# Designing an Antibody for a Charged, Alanine-Rich Surface

How does an antibody hold a surface that offers small, greasy patches in one place and dense charge in the next? Alanine side chains give a binder little to grip, while neighboring acids and arginines demand partners of suitable charge. That is the problem posed by this site on a DUF2294 family protein from Thermoleophilia. All structures and binding effects below are computed estimates; none has been tested in an experiment.

Target sequence: MQGADVPLEGPDLTEAISAAMIALYARVYDHDRTSAITYINEDVVVCILKDILTSEETRLVAEGLHGAVIDKRVAFQTETEDEFTAAIERLTQRRVVAFMSANQTSPGIASELFFLEPRDPAEPAVSALVDV

Starting antibody, heavy-chain and light-chain variable domains: VH: EVKLHQSGAELVNPGASVKISCKAPGYIFNKIITEWVKQRPGHGLEWIGEIFPEKGITNYNEKFKDKATFTADTSSNTAYMQLSSLTSDDSAVYYCAKLNFVYWGQGTTVTVSS VL: DIELTQSPSSMYASLGERVTITCKASQDVYKVLNWFQQKPGKSPKTLIYHASNLHDGVPSRFSGSGSGQDYSLIISSLEFEDMGIYYCLQMLILPLTFGGGTKLELK

Residues are numbered sequentially along each chain. The target site combines helix residues, including Asp12, Ala16, Ala19, Ala86, Glu89 and Arg90, with loop residues such as Asp5, Val6, Gln93 and Arg95. In the starting model, heavy-chain Glu50 forms a salt bridge with target Arg90, and light-chain Lys31 forms one with target Asp12. Each round mutates the working design, the best version so far.

## Round 1: heavy-chain 55 and 57, light-chain 53

What happens when heavy-chain Lys55 to His, heavy-chain Ile57 to Thr and light-chain Asn53 to Asp are made together?

Prediction: the trio scores level with the starting antibody, which remains the working design. Lys55 forms salt bridges with target Glu81 and Asp82; His55 instead lies against Arg95 and hydrogen-bonds to Glu117. Ile57 packs against Asp82, whereas Thr57 only grazes Glu89. Light-chain Asn53 hydrogen-bonds to the backbone of Val6, but Asp53 sits near Asp12, a like charge. The binder also shifts, so gains and losses may offset each other.

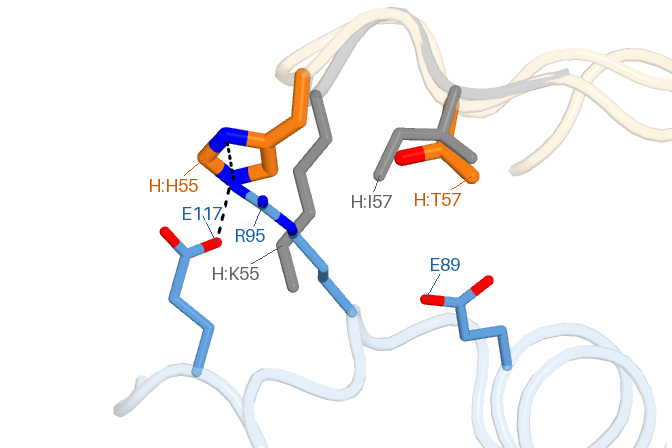
Heavy-chain Lys55 to His and Ile57 to Thr, with the old binder laid onto the new pose: old side chains gray, new ones orange, and target residues Glu89, Arg95 and Glu117 blue. The close-ups each come from a single predicted structure, whose polar contacts are dashed; the text counts only contacts that most of the models share.

## Round 2: heavy-chain 33, light-chain 30 and 91

Can the interface accept heavy-chain Ile33 to Val, light-chain Tyr30 to His and light-chain Met91 to Gly?

Prediction: binding is stronger, and all three mutations enter the working design. Ile33 touches target Ala86, a contact Val33 lacks. His30 keeps Tyr30's packing against Ala16 and Ala19 but leaves Glu15. Met91 packs against Arg90, while Gly91 hardly reaches it. The pose moves, and heavy-chain Lys31 gains a salt bridge with Glu123. That new charge pairing may help, but the gain can't be assigned to any one mutation.

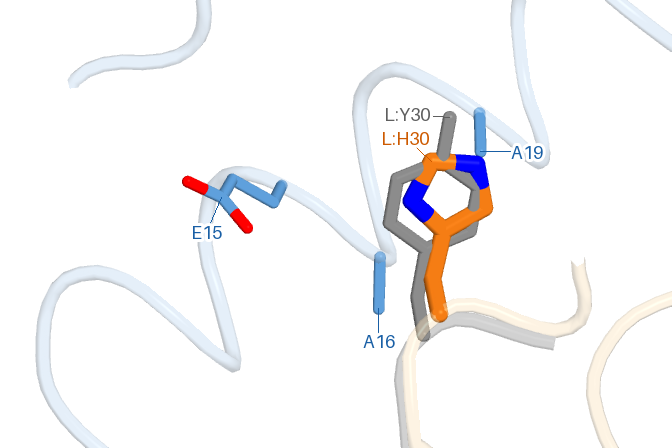
Light-chain Tyr30 to His, with target residues Glu15, Ala16 and Ala19.

## Round 3: heavy-chain 99, light-chain 92 and 96

Does reshaping greasy side chains matter? This round combines heavy-chain Leu99 to Ile, light-chain Leu92 to Ile and light-chain Leu96 to Asp.

Prediction: the trio scores far below the working design, which is kept. Yet Ile99 still packs against target Val126, and Ile92 keeps Ala16 while adding Ala20. Position 96 has no lasting target contact before or after. Heavy-chain Lys55 loses its packing against Thr85 and Glu89, but the contacts don't adequately explain so large a drop.

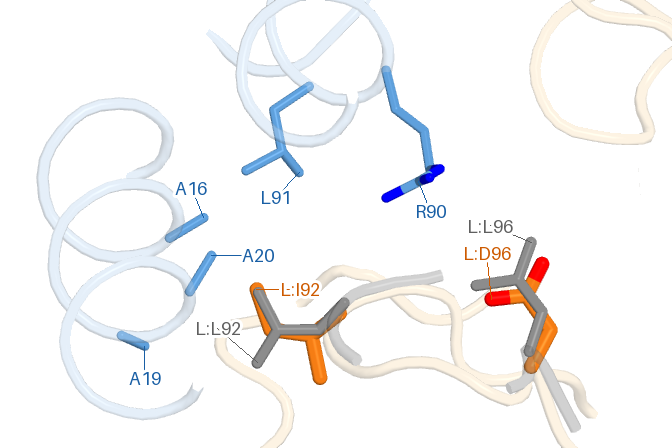
Light-chain Leu92 to Ile and Leu96 to Asp, with target residues Ala16, Ala19, Ala20, Arg90 and Leu91.

## Round 4: heavy-chain 27 and 54, light-chain 91

What follows from heavy-chain Tyr27 to Met, heavy-chain Glu54 to Val and light-chain Gly91 to Ala?

Prediction: binding is weaker, so the working design stands. Tyr27 packs against target Leu129; Met27 does not. Glu54 has both packing and a salt bridge with Arg95, and Val54 keeps only the packing. Ala91, like Gly91, makes only marginal contact with Arg90. Losing the charge pairing at position 54 is a plausible contributor, though the three mutations aren't separated.

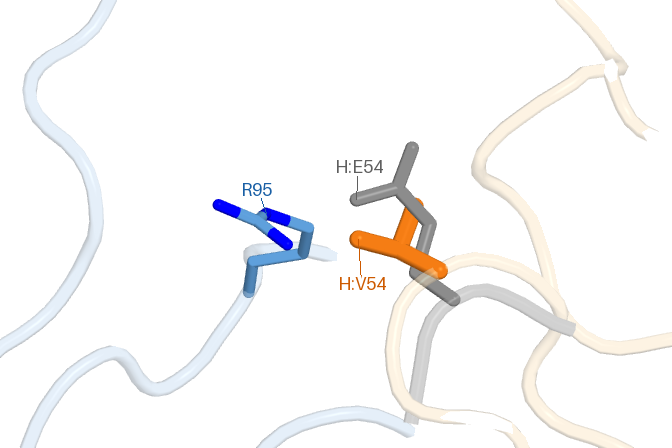
Heavy-chain Glu54 to Val, with target residue Arg95.

## Round 5: heavy-chain 32 and 99

Is there room for improvement in heavy-chain Ile32 to Leu together with heavy-chain Leu99 to Glu?

Prediction: this pair scores above the working design, and both mutations are carried forward. Leu32 preserves Ile32's packing against target Gln93. Leu99 rests on Val126, whereas Glu99 leaves it and only brushes Gln93. Other contacts disappear too, including the salt bridge between heavy-chain Lys31 and Glu123. The contact changes don't explain the improvement.

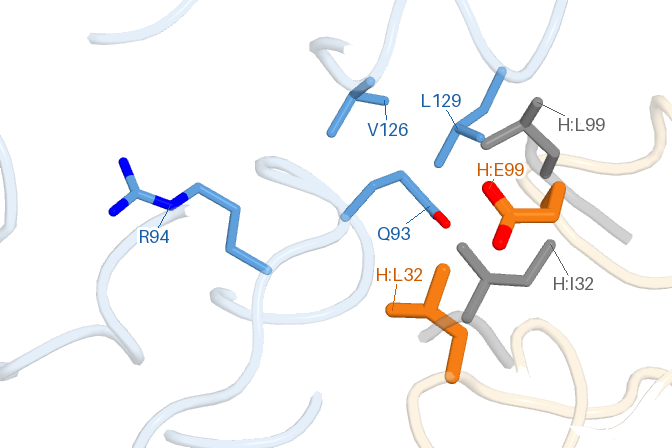
Heavy-chain Ile32 to Leu and Leu99 to Glu, with target residues Gln93, Arg94, Val126 and Leu129.

## Round 6: light-chain 49

Does the framework position need its aromatic ring, or will light-chain Tyr49 to Ile serve?

Prediction: binding is essentially unchanged, and the working design keeps Tyr49. The tyrosine packs against target Pro7; Ile49 merely skims Ala4. The pose shifts, and heavy-chain Leu32 loses its packing against Gln93. Such losses might suggest a penalty, but none is predicted, and the contacts don't say why.

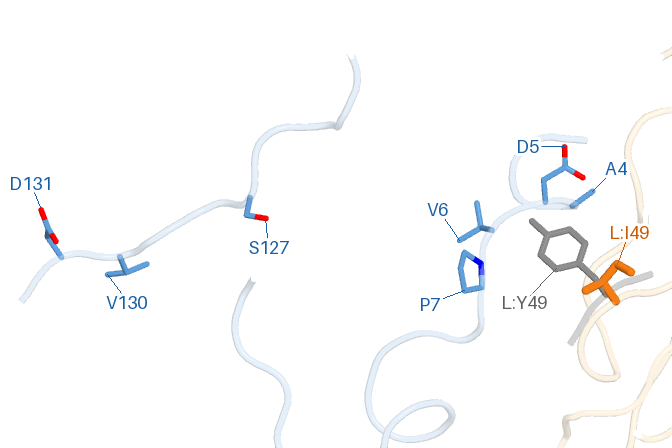
Light-chain Tyr49 to Ile, with target residues Ala4, Asp5, Val6, Pro7, Ser127, Val130 and Asp131.

## Round 7: heavy-chain 32

What if the greasy side chain becomes small and polar, through heavy-chain Leu32 to Ser alone?

Prediction: binding is far weaker, and Leu32 stays. Leu32 packs against target Gln93, while Ser32 has only slight contact there. Heavy-chain Lys55 and Ile57 also lose their packing against Thr85. Serine is probably too small to fill leucine's place.

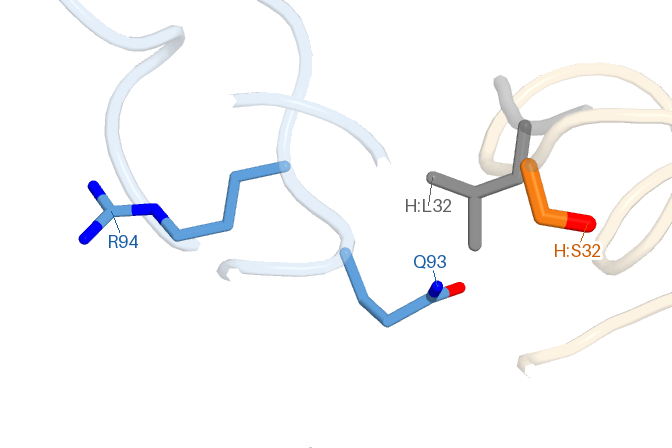
Heavy-chain Leu32 to Ser, with target residues Gln93 and Arg94.

## Round 8: light-chain 54 and 94

How does the light chain respond to Leu54 to Ile plus Leu94 to Phe?

Prediction: the pair scores far below the working design, which is unchanged. Leu54 has only a faint contact with target Asp5, and Ile54 loses it. Both Leu94 and Phe94 pack against Arg90. Elsewhere, heavy-chain Glu54 loses its packing against Arg95. Phenylalanine's extra bulk may fit poorly, but the two mutations remain entangled.

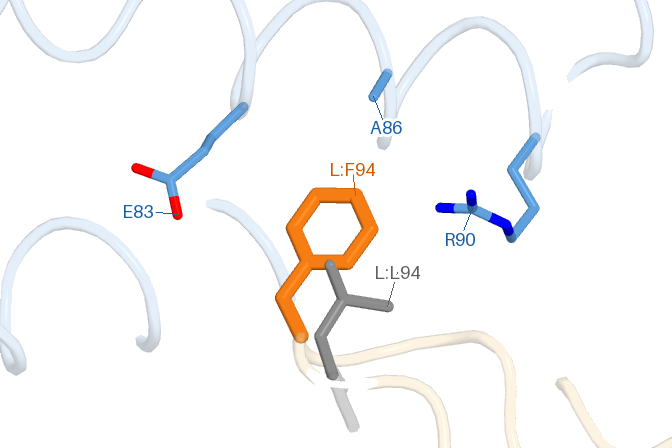
Light-chain Leu94 to Phe, with target residues Glu83, Ala86 and Arg90.

## Round 9: light-chain 94

Would an acid suit the neighboring arginine better? The single mutation is light-chain Leu94 to Glu.

Prediction: binding is weaker, and Leu94 is retained. Leu94 packs against target Arg90. Glu94 forms a salt bridge with that arginine, but also lies near the like-charged Glu83. Repulsion from Glu83 may outweigh the attraction.

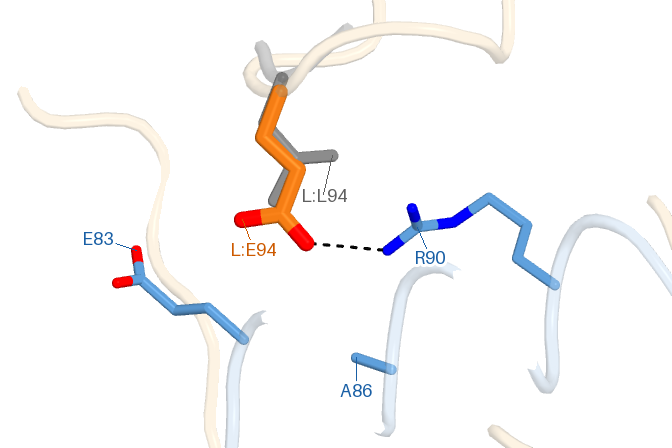
Light-chain Leu94 to Glu, with target residues Glu83, Ala86 and Arg90.

## Round 10: heavy-chain 52

Can a smaller greasy residue replace the ring in heavy-chain Phe52 to Val?

Prediction: the mutation scores below the working design, so Phe52 remains. Phe52 packs against target Ala86 and Glu89; Val52 keeps only Ala86. Val33 picks up packing against Glu89 as the pose shifts, but light-chain His30 loses Ala16. Valine's smaller size likely leaves less contact surface.

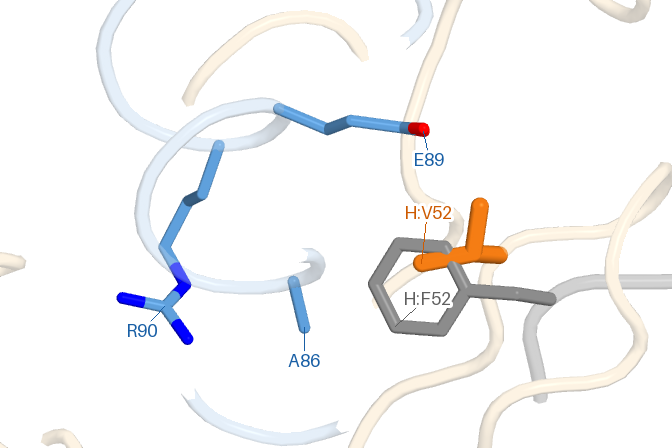
Heavy-chain Phe52 to Val, with target residues Ala86, Glu89 and Arg90.

## Round 11: heavy-chain 50, light-chain 94

Can aromatic side chains take over in heavy-chain Glu50 to Tyr and light-chain Leu94 to Trp?

Prediction: binding is far weaker, and neither mutation is adopted. Glu50 forms a salt bridge with target Arg90; Tyr50 instead packs against Ala86 and hydrogen-bonds to Glu89. Leu94 packs against Arg90, whereas Trp94 packs against Ala86 and its backbone hydrogen-bonds to Arg27. Heavy-chain Glu35 now pairs with Arg90, but Lys55 loses its salt bridge with Glu89. Removing Glu50's charge is a likely cost, not an isolated one.

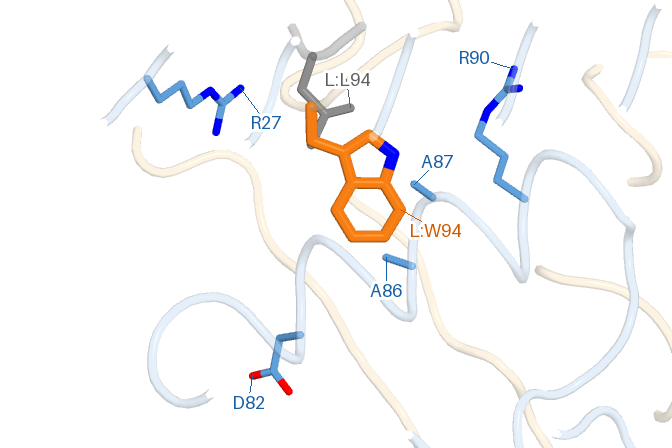
Light-chain Leu94 to Trp, with target residues Arg27, Asp82, Ala86, Ala87 and Arg90.

## Round 12: heavy-chain 52 and 102, light-chain 53

What does heavy-chain Phe52 to Tyr do alongside heavy-chain Val102 to Pro and light-chain Asn53 to Gly?

Prediction: the combination binds less strongly, leaving the working design in place. Tyr52 keeps Phe52's packing against target Glu89 but loses Ala86. Val102 has no lasting contact, and Pro102 only nears Asp5. Asn53 packs against Val6 and hydrogen-bonds to its backbone; Gly53 does neither. Glycine's missing side chain may contribute, but the trio can't be untangled.

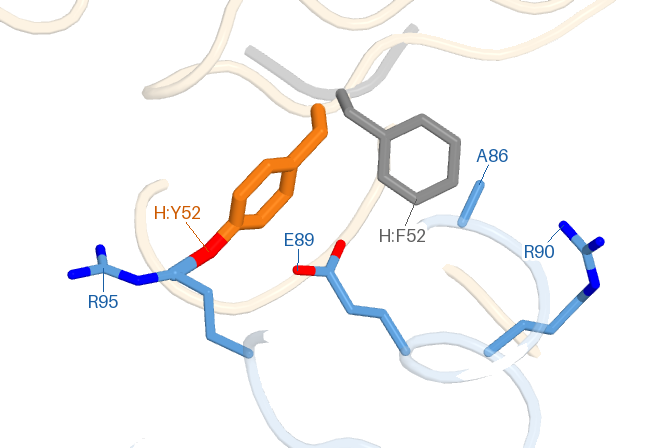
Heavy-chain Phe52 to Tyr, with target residues Ala86, Glu89, Arg90 and Arg95.

## Round 13: light-chain 54 and 56

Does easing a like-charge contact help? Light-chain Leu54 to Gln and Asp56 to His are tested together.

Prediction: there is no meaningful change, and the working design keeps both original residues. Gln54, like Leu54, touches target Asp5 only lightly. Asp56 lies near the like-charged Asp5; His56 hydrogen-bonds to Asp5 through its backbone and packs against Val130. These apparent gains bring no predicted benefit, perhaps because this edge contributes little.

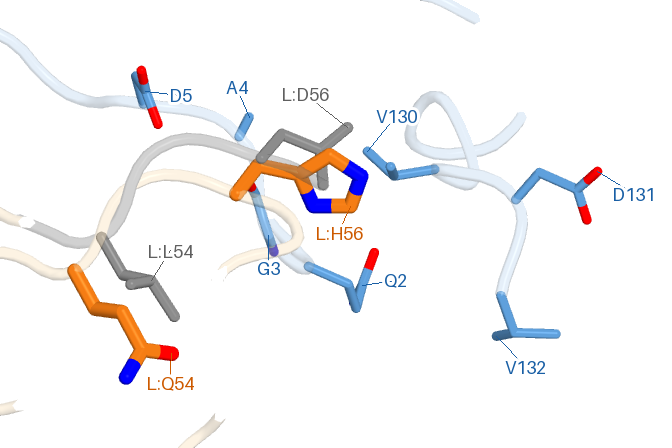
Light-chain Leu54 to Gln and Asp56 to His, with target residues Gln2, Gly3, Ala4, Asp5, Val130, Asp131 and Val132.

## Round 14: heavy-chain 33

Is a longer, polar side chain useful in heavy-chain Val33 to Gln?

Prediction: binding is stronger, and Gln33 joins the working design. Val33 has no lasting target contact, while Gln33 hydrogen-bonds to Gln93. Heavy-chain Asn100 also gains packing against Gln93 and a hydrogen bond to the backbone of Arg90. Glutamine's polar side chain plausibly suits its polar neighbor.

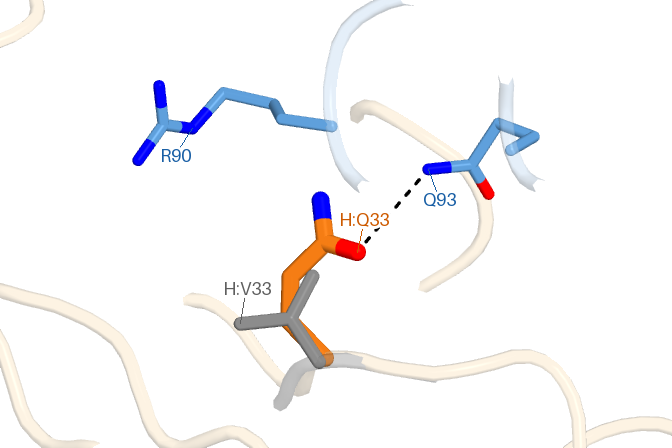
Heavy-chain Val33 to Gln, with target residues Arg90 and Gln93.

## The final design

The design from Round 14 is the overall best, with predicted binding far stronger than the starting antibody's.

Final antibody, heavy-chain and light-chain variable domains: VH: EVKLHQSGAELVNPGASVKISCKAPGYIFNKLQTEWVKQRPGHGLEWIGEIFPEKGITNYNEKFKDKATFTADTSSNTAYMQLSSLTSDDSAVYYCAKENFVYWGQGTTVTVSS VL: DIELTQSPSSMYASLGERVTITCKASQDVHKVLNWFQQKPGKSPKTLIYHASNLHDGVPSRFSGSGSGQDYSLIISSLEFEDMGIYYCLQGLILPLTFGGGTKLELK

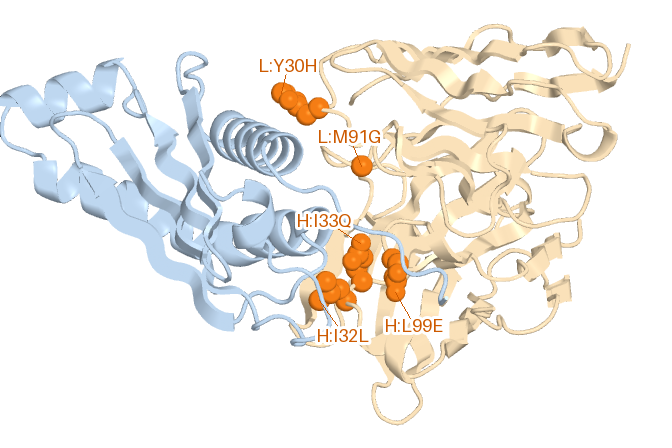
The whole final complex, with the target pale blue, the binder pale orange, and side chains that differ from the start shown as orange spheres.

## What this target wants from a binder

The predictions favor a heavy chain that matches both charge and shape. Leucine at position 32 is clearly preferred to serine, and glutamine at 33 to valine, beside target Gln93. Phenylalanine at 52 beats valine when tested alone; tyrosine also loses, but within a trio. Acids at 50 and 54 suit Arg90 and Arg95, though their replacements were tested only in combinations.

On the light chain, leucine at 94 is the safest choice: glutamate is weaker alone, and phenylalanine and tryptophan appear in far weaker pairs. Histidine at 30 and glycine at 91 belong to a successful trio, so their separate value is unknown. Position 49 tolerates isoleucine, and the paired changes at 54 and 56 to glutamine and histidine are neutral.

The main things to avoid are a small polar residue at heavy-chain 32, a shrunken side chain at heavy-chain 52, and an acid at light-chain 94, where a salt bridge comes with a like-charged neighbor. A new contact alone is no guarantee of stronger predicted binding.